Variants of a minibinder against FabZ, worked one at a time

The target is 3-hydroxyacyl-[acyl-carrier-protein] dehydratase FabZ, and its sequence is: MINIPDFLSHSFPFLLVEKVISYKKNKYLYASKKIVNNDFFLNIHYPERPIFPGSIILEIIAQSSGLLEFVSNGKLKKNEIYYLYKVNTLNFRSPIIVNNILVIKVFVNRSRNNITKFKGYITVEQKIVCNFYISCVRKFIN
The binder is a minibinder of 89 residues, and its starting sequence is: DDNDAQMNLFLLYAARVIAFLMKGNEAKAKEEFEELKKSVKKTIKKHPKDGEKFIKEIVKEVKKIIKKVSPEVAKKAEKLLKELQALLQ

Co-folded model of the target and the binder:
């Protein structure tokens, strides 16, 4: 059972991912998030928009990928950062709107040194609404 | 589109910087801002026209966000926006 705040609070200012459905270390993680109007992060960006912005969806992806990284290779230490280095693909097939329940399915594609490439997709009602391919970095700070 | 993906990434970092400022975590906000600045600098070197476009969009979106934050956070965010704009000169 994954305690999401325990893994993510150091790296992310606000937690968007709500539940880990399943995972396998160094392979995959399935997470969920219900899109609601009163999400603090959404209220900062787009409080009156019915369509969820791509940058917020990308943050949900980054948190899901971060969870997979941290359950696989350990929690982020105080002198470490974890960040989204590159977005190779972010393709939206359908708009994401309030009340949608997102299932984020993240897979490790390749891991070398301190860089991990994740691929995956997001479903709403079992239909793919987004596919992604991203590169993330885990490194120490002086 | 590669430019759309890059724009979403820059906006994500800009939003994170402000969110860390709102939590009073200036150290994390600075760390995230330095990474944003490095990435924008790289874009300006490779594609100056794209870099200018990205900075303009970041400024536009951040100004919308800071209307809804405390005056203290808004002041800090404005200072960071000026640093980002200075990269064009």
């Amino acid at each position: 059972m994954i305690n999401i705040p325990d893994f993510l609070s150091h790296s992310f200012p606000f937690l968007l991912v709500e539940k880990v459905i399943s995972y396998k270390k160094n392979k995959y993680l399935y997470a969920s998030k219900k899109i609601v109007n009163n999400d603090f992060f959404l209220n900062i960006h787009y409080p009156e928009r019915p369509i969820f912005p791509g940058s917020i969806i990308l943050e949900i992806i980054a948190q899901s990928s971060g969870l997979l990284e941290f359950v696989s290779n350990g929690k982020l230490k105080k002198n470490e950062i974890y960040y989204l280095y590159k977005v190779n693909t972010l393709n939206f097939r359908s708009p994401i709107i309030v009340n949608n329940i997102l299932v984020i399915k993240v897979f490790v594609n390749r891991s070398r040194n301190n860089i991990t490439k994740f691929k995956g997709y997001i479903t709403v009602e079992q239909k793919i609404v987004c596919n992604f391919y991203i590169s993330c970095v885990r490194k120490f700070i002086n | 589109d590669d430019n759309d993906a890059q724009m979403n990434l820059f906006l994500l970092y800009a939003a994170r910087v402000i969110a860390f400022l709102m939590k009073g975590n200036e150290a994390k906000a600075k760390e995230e801002f330095e990474e944003l600045k490095k990435s924008v600098k790289k874009t300006i070197k490779k594609h100056p026209k794209d870099g200018e476009k990205f900075i303009k969009e970041i400024v536009k979106e951040v100004k919308k966000i800071i209307k809804k934050v405390s005056p203290e956070v808004a002041k800090k965010a404005e200072k960071l926006l000026k640093e980002l704009q200075a990269l064009l000169q």
Every structure described here, and every verdict of stronger or weaker binding, is computed rather than measured.

1. Q: The starting design is the first baseline. In it, the binder's N8, on helix 1, sits against the target's G54, S55 and L90, and its side chain hydrogen-bonds to the backbone of S55. Is this binder improved by N8->R?

A: It appears not; binding is predicted to worsen, and the baseline stays as it is. The model does not place R8 dependably, so its new contacts cannot be read. A likely reason is size and charge: arginine is much longer than asparagine and carries a full positive charge, which may not suit a spot where a small polar side chain was already well placed.

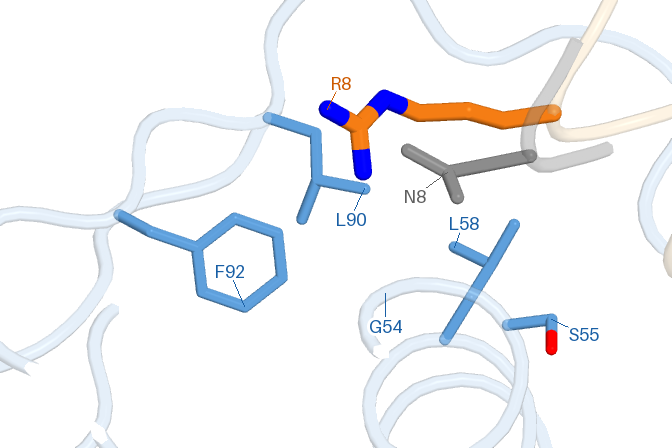
Close-up of N8->R with the target's G54, S55, L58, L90 and F92; the old side chain is gray, the new one orange and the target's residues blue. Dashes in these pictures mark polar contacts in a single prediction; the discussion ignores those that don't recur across predictions.

2. Q: Two neighbours on the binder's helix 1 change together: A19->G and F20->W. A19 lies against the target's P13 and F14, and F20 against its F12 and P13. Would this pair leave the binder binding the target any differently from the baseline?

A: Yes, more strongly, by prediction, and the variant becomes the new baseline. W20 still covers F12 and P13 and now reaches S11 as well, while G19 keeps only a light touch on P13 and F14. Elsewhere, the binder's E31 gains a salt bridge with the target's K139, and its K23 loses a hydrogen bond to the backbone of P13. The larger aromatic surface of tryptophan probably helps against F12 and P13, but the two changes were not separated.

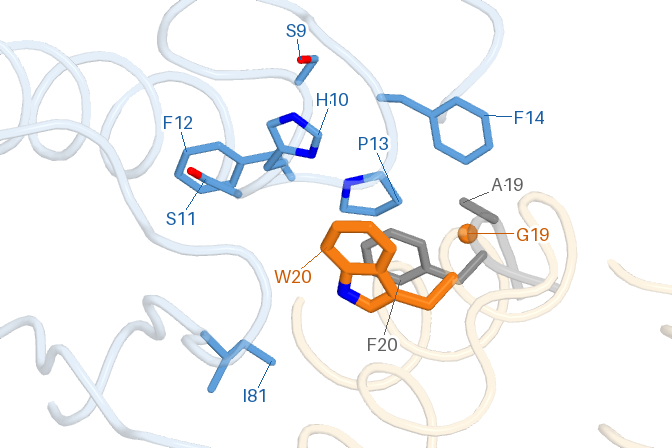
Close-up of A19->G and F20->W with the target's S9, H10, S11, F12, P13, F14 and I81.

3. Q: The binder's P71, on helix 4, has no steady contact with the target. True or false: P71->K makes the binder a weaker binder of the target.

A: False; its predicted binding barely shifts, and the baseline is kept. K71 finds no steady contact either. The simplest inference is that a residue away from the interface has little direct say in binding, even when a rigid proline gives way to a flexible, charged lysine.

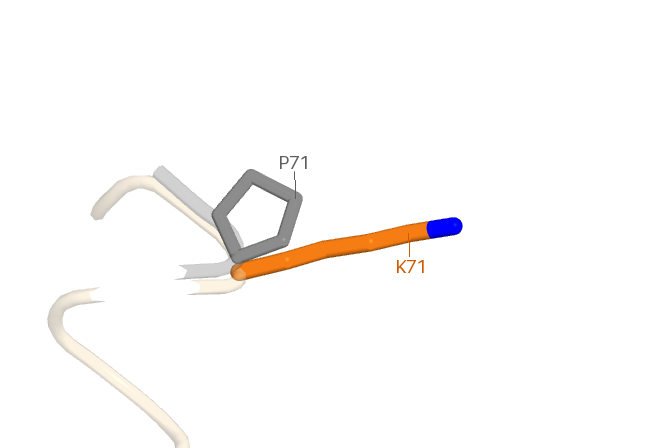
Close-up of P71->K; no target residue is close enough to be drawn.

4. Q: A5->F and K28->R are made together. The binder's A5, on helix 1, only grazes the target's V87 and L90. K28, on helix 2, hydrogen-bonds to the backbones of H10 and E80 and rests against I141. Is this binder improved by the pair?

A: It appears not; binding is predicted to worsen, and the baseline is unchanged. F5 actually gains contact, meeting V87, N88, T89 and L90. R28 keeps its bond to the backbone of H10 and touches I81, but loses the one to E80. The binder's R16 gains a hydrogen bond to the backbone of S11, while E31 loses its salt bridge with K139 and its contact with I81. The lost bond to E80 is one possible cost, though the pair does not show which change is to blame.

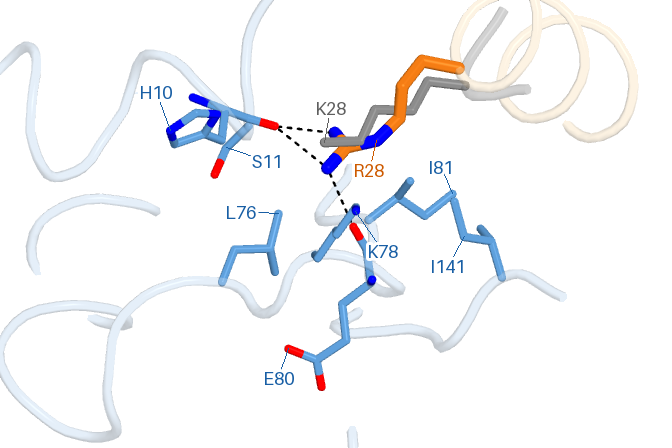
Close-up of K28->R with the target's H10, S11, L76, K78, E80, I81 and I141.

5. Q: L12->F and E31->M come together. The binder's L12, in helix 1, covers the target's L58 and E59. E31, in helix 2, meets I81, K139 and I141 and holds the salt bridge with K139. Would the pair leave the binder binding the target any differently from the baseline?

A: Yes, more weakly, according to the prediction, so the baseline stands. F12 touches more of the target than L12 did, adding A62 and L84. M31 keeps I81 and I141 but cannot make a salt bridge. R16 gains a hydrogen bond to the backbone of S11, and the binder's K68 gains contact with I44. More contact does not bring stronger predicted binding here; the bulk of phenylalanine may be crowding the site, but the change at E31 could equally share the blame.

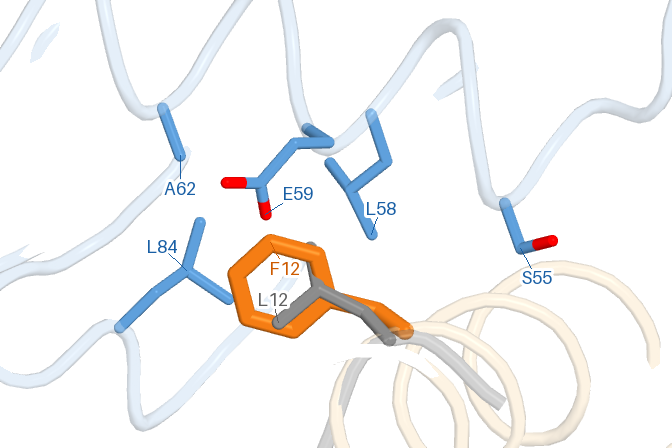
Close-up of L12->F with the target's S55, L58, E59, A62 and L84.

6. Q: Now L9->I is paired with the same E31->M. The binder's L9, on helix 1, lies against the target's L58, L84 and V87; E31 is as before, with its salt bridge to K139. True or false: the pair makes the binder a weaker binder of the target.

A: True; it is predicted to become weaker, and the baseline does not move. I9 keeps only V87, and M31 again holds I81 and I141 without the salt bridge. Leucine and isoleucine are equally greasy but differently shaped, so the lost contact with L84 is a reasonable suspect. The change at E31 keeps that from being certain.

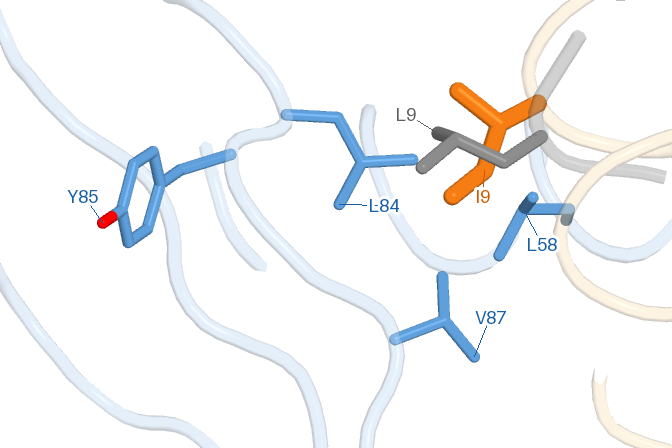
Close-up of L9->I with the target's L58, L84, Y85 and V87.

7. Q: K23->E reverses a charge on the binder's helix 1, where K23 rests on the target's P13. V69->A trims a loop residue that only brushes N43. Is this binder improved by the two together?

A: It appears not; by prediction almost nothing changes, and the baseline carries on. E23 still rests on P13, and A69 has no steady contact. Proline is uncharged, which may be why the sign of the charge opposite it seems to matter little.

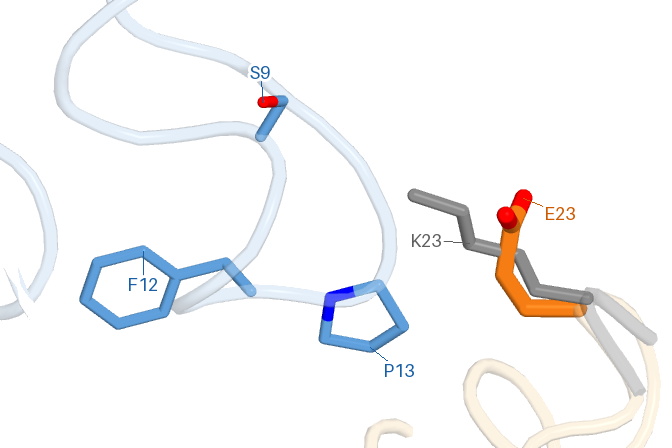
Close-up of K23->E with the target's S9, F12 and P13.

8. Q: L12->I and I65->G are made together. The binder's L12, on helix 1, covers the target's L58 and E59, and its I65, on helix 3, packs against I44. Would they leave the binder binding the target any differently from the baseline?

A: Yes, far more weakly, the prediction says, and the baseline is retained. I12 still covers L58 and E59. G65 only skims F40 and I44, while W20 picks up H10. Glycine has no side chain to cover I44, so the loss at position 65 is a likely contributor. How much I12 adds to the damage cannot be told from this pair.

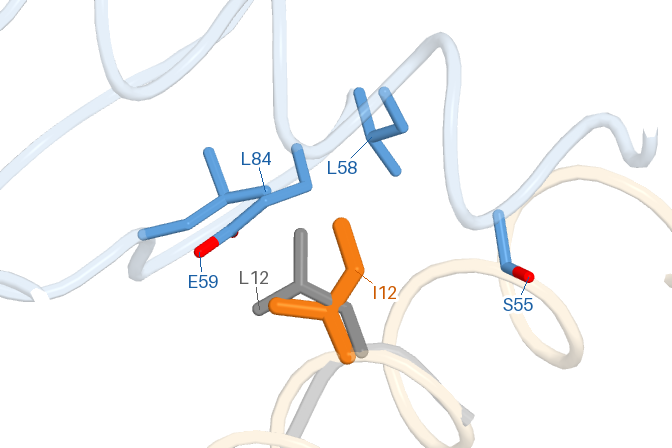
Close-up of L12->I with the target's S55, L58, E59 and L84.

9. Q: E31->V and K64->R are made together. The binder's E31, on helix 2, touches the target's I81, K139 and I141 and forms the salt bridge with K139. K64, on helix 3, just reaches Y46. True or false: the pair makes the binder a weaker binder of the target.

A: False; it is predicted to become a stronger binder, and it becomes the new baseline. The contacts do not explain this. V31 only grazes I81, the salt bridge is gone, and R64 makes just a light contact with I44. What can be said is that the salt bridge to K139 does not look essential, and that the credit belongs to the pair, not to either change.

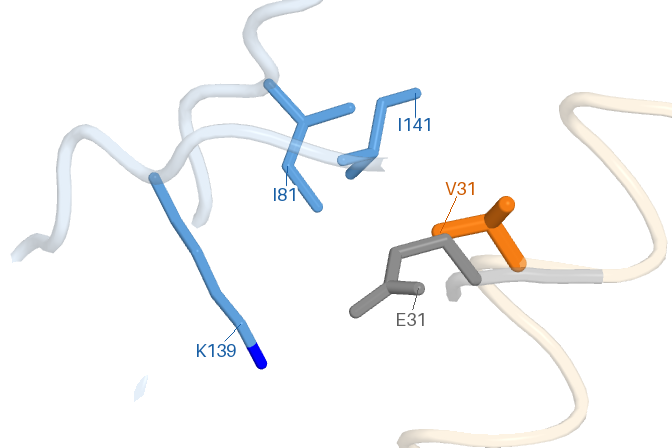
Close-up of E31->V with the target's I81, K139 and I141.

10. Q: L12->V is made alone. The binder's L12, on helix 1, lies over the target's L58 and E59. Is this binder improved by the change?

A: It appears so, and by a large margin in the prediction; this variant is the new baseline. V12 covers the same L58 and E59. Around it, the binder's L11 gains contact with S55 and its I65 with L42, while L9 loses L58 and E35 loses a salt bridge with K139. With a single change, the credit is clear. Valine is smaller than leucine, so it may relieve crowding and let the neighbours settle, though that remains an inference.

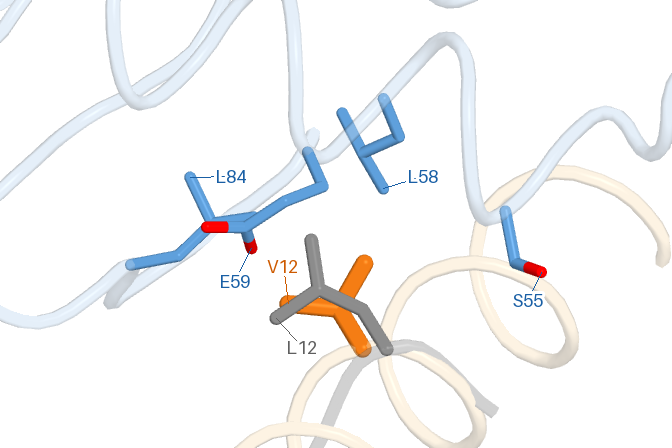
Close-up of L12->V with the target's S55, L58, E59 and L84.

11. Q: K28->H and E32->I both fall on the binder's helix 2. K28 hydrogen-bonds to the backbones of the target's H10 and E80 and touches I81 and I141; E32 lies against I81. Would the pair leave the binder binding the target any differently from the baseline?

A: No, essentially no differently, by prediction, and the baseline holds. H28 keeps everything except the bond to H10, and I32 adds Y83 to I81. R16 gains a hydrogen bond to the backbone of Y82, M22 gains F40 and V31 gains I141, while I65 loses L42. The gains and losses may simply offset one another.

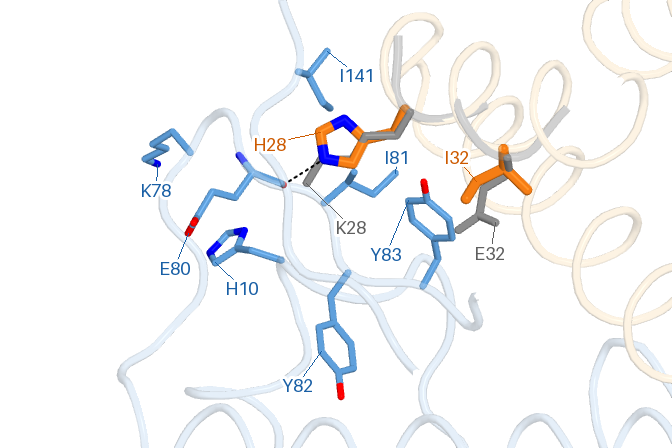
Close-up of K28->H and E32->I with the target's H10, K78, E80, I81, Y82, Y83 and I141.

12. Q: N8->D is paired with E32->I. The binder's N8, on helix 1, meets the target's G54, S55 and L90 and hydrogen-bonds to the backbone of S55; E32, on helix 2, lies against I81. True or false: the pair makes the binder a weaker binder of the target.

A: False; its predicted binding barely shifts, and the baseline remains. D8 keeps every contact N8 had, including the hydrogen bond. I32 again adds Y83, and R16 again bonds to the backbone of Y82. Aspartate is close to asparagine in size and is also polar, which probably lets it take over the same role.

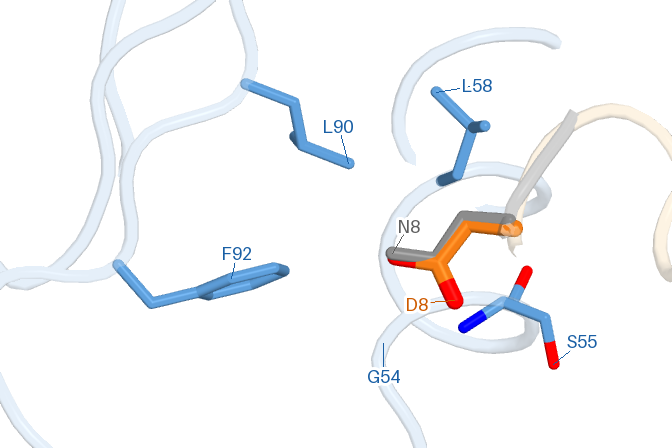
Close-up of N8->D with the target's G54, S55, L58, L90 and F92.

13. Q: N8->D returns, now with K68->H. N8 has the same contacts with the target's G54, S55 and L90, and the binder's K68, on helix 3, rests on N43. Is this binder improved by the pair?

A: It appears not; the prediction hardly moves, and neither does the baseline. D8 once more keeps all of N8's contacts. H68 leaves N43 and only brushes I44, while M22 gains F40. The contact between K68 and N43 is probably a minor one.

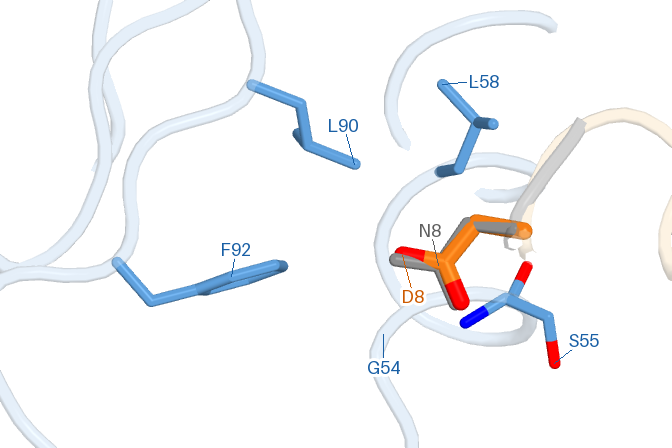
Close-up of N8->D with the target's G54, S55, L58, L90 and F92.

14. Q: The binder's K41, on helix 2, has no steady contact with the target. Would K41->R leave the binder binding the target any differently from the baseline?

A: No, essentially no differently, as far as the prediction can tell, and the baseline stays. R41 has no steady contact either. The change keeps the positive charge and takes place away from the interface, so a flat result is unsurprising.

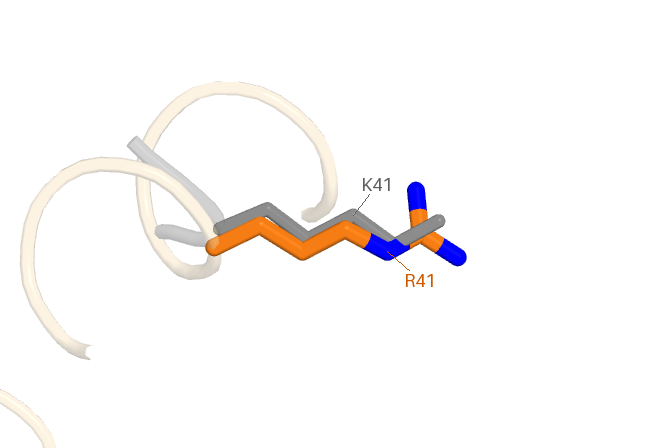
Close-up of K41->R; no target residue is close enough to be drawn.

15. Q: N8->D is combined with E72->K. N8 holds the target's G54, S55 and L90 as before, and the binder's E72, on helix 4, touches nothing steadily. True or false: the pair makes the binder a weaker binder of the target.

A: False; predicted binding is practically the same, and the baseline is kept. D8 preserves N8's contacts and its hydrogen bond to the backbone of S55. K72 reaches no target residue steadily, so even a reversed charge there probably has little to act on.

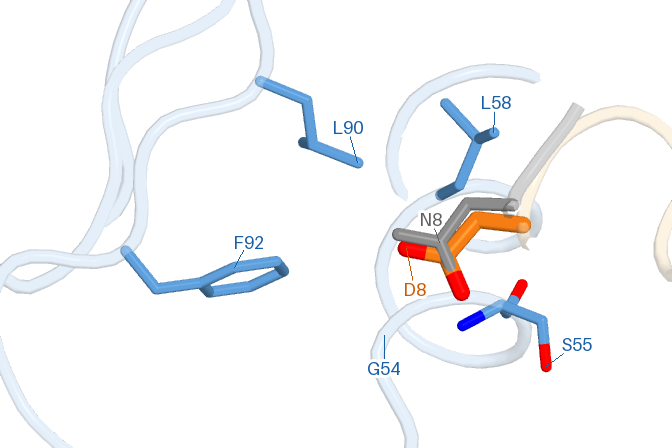
Close-up of N8->D with the target's G54, S55, L58, L90 and F92.

16. Q: N8->D is joined with K41->R. N8 has its usual contacts with the target's G54, S55 and L90, and K41 has none that is steady. Is this binder improved by the two together?

A: It appears not; nothing much changes in the prediction, and the baseline is not replaced. D8 again stands in for N8 contact for contact, and R41 stays clear of the target. Since K41->R alone also makes little difference, N8->D itself looks close to neutral.

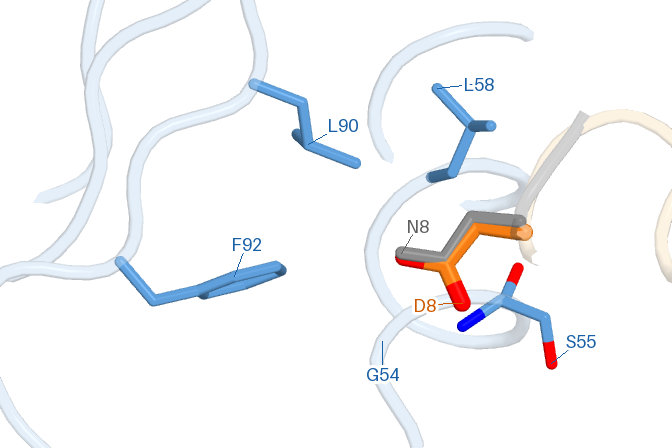
Close-up of N8->D with the target's G54, S55, L58, L90 and F92.

The overall best is variant 10, which carries L12->V, A19->G, F20->W, E31->V and K64->R, and is predicted to bind far more strongly than the starting design. Its sequence is: DDNDAQMNLFLVYAARVIGWLMKGNEAKAKVEFEELKKSVKKTIKKHPKDGEKFIKEIVKEVKRIIKKVSPEVAKKAEKLLKELQALLQ

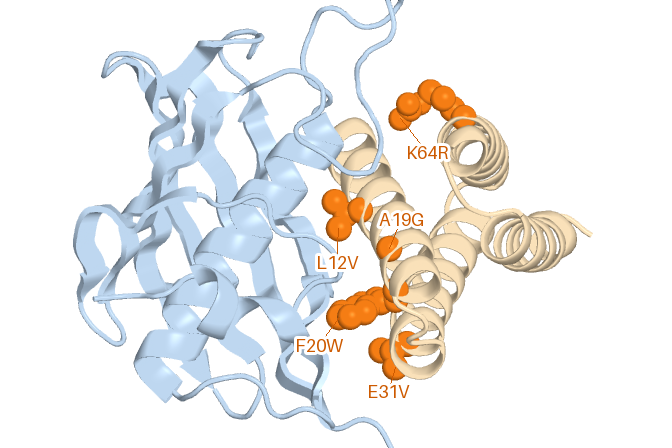
The whole final complex, with the target in pale blue, the binder in pale orange and the side chains that differ from the start as orange spheres.

What does this target want from a binder? The predictions favor a first helix that carries much of the interface. At position 8, facing the target's G54, S55 and L90, they favor a small polar side chain that can hydrogen-bond to the backbone of S55: asparagine and aspartate serve about equally, and arginine does worse. At position 9, leucine is the safer choice against L84 and V87, though isoleucine was tried only alongside another change. Position 12, over L58 and E59, gives the clearest lesson: compact valine is strongly favored over leucine. Phenylalanine and isoleucine sat in weaker variants, but each had a partner change. At position 20, a broad aromatic side chain suits S11, F12 and P13, with tryptophan favored together with glycine at 19.

On helix 2, position 28 seems to want a side chain that can hydrogen-bond to the backbone of E80, as lysine and histidine do. Position 31, near I81, accepts valine in a stronger variant, so a salt bridge to K139 is not a requirement. On helix 3, a greasy side chain at 65 is worth keeping near I44 and L42, since glycine there was part of the largest predicted loss.

The things to avoid are a long charged side chain at position 8, added bulk at position 12 merely to gain contacts, and any hope that changes at 41, 71 or 72, away from the target, will do much for predicted binding.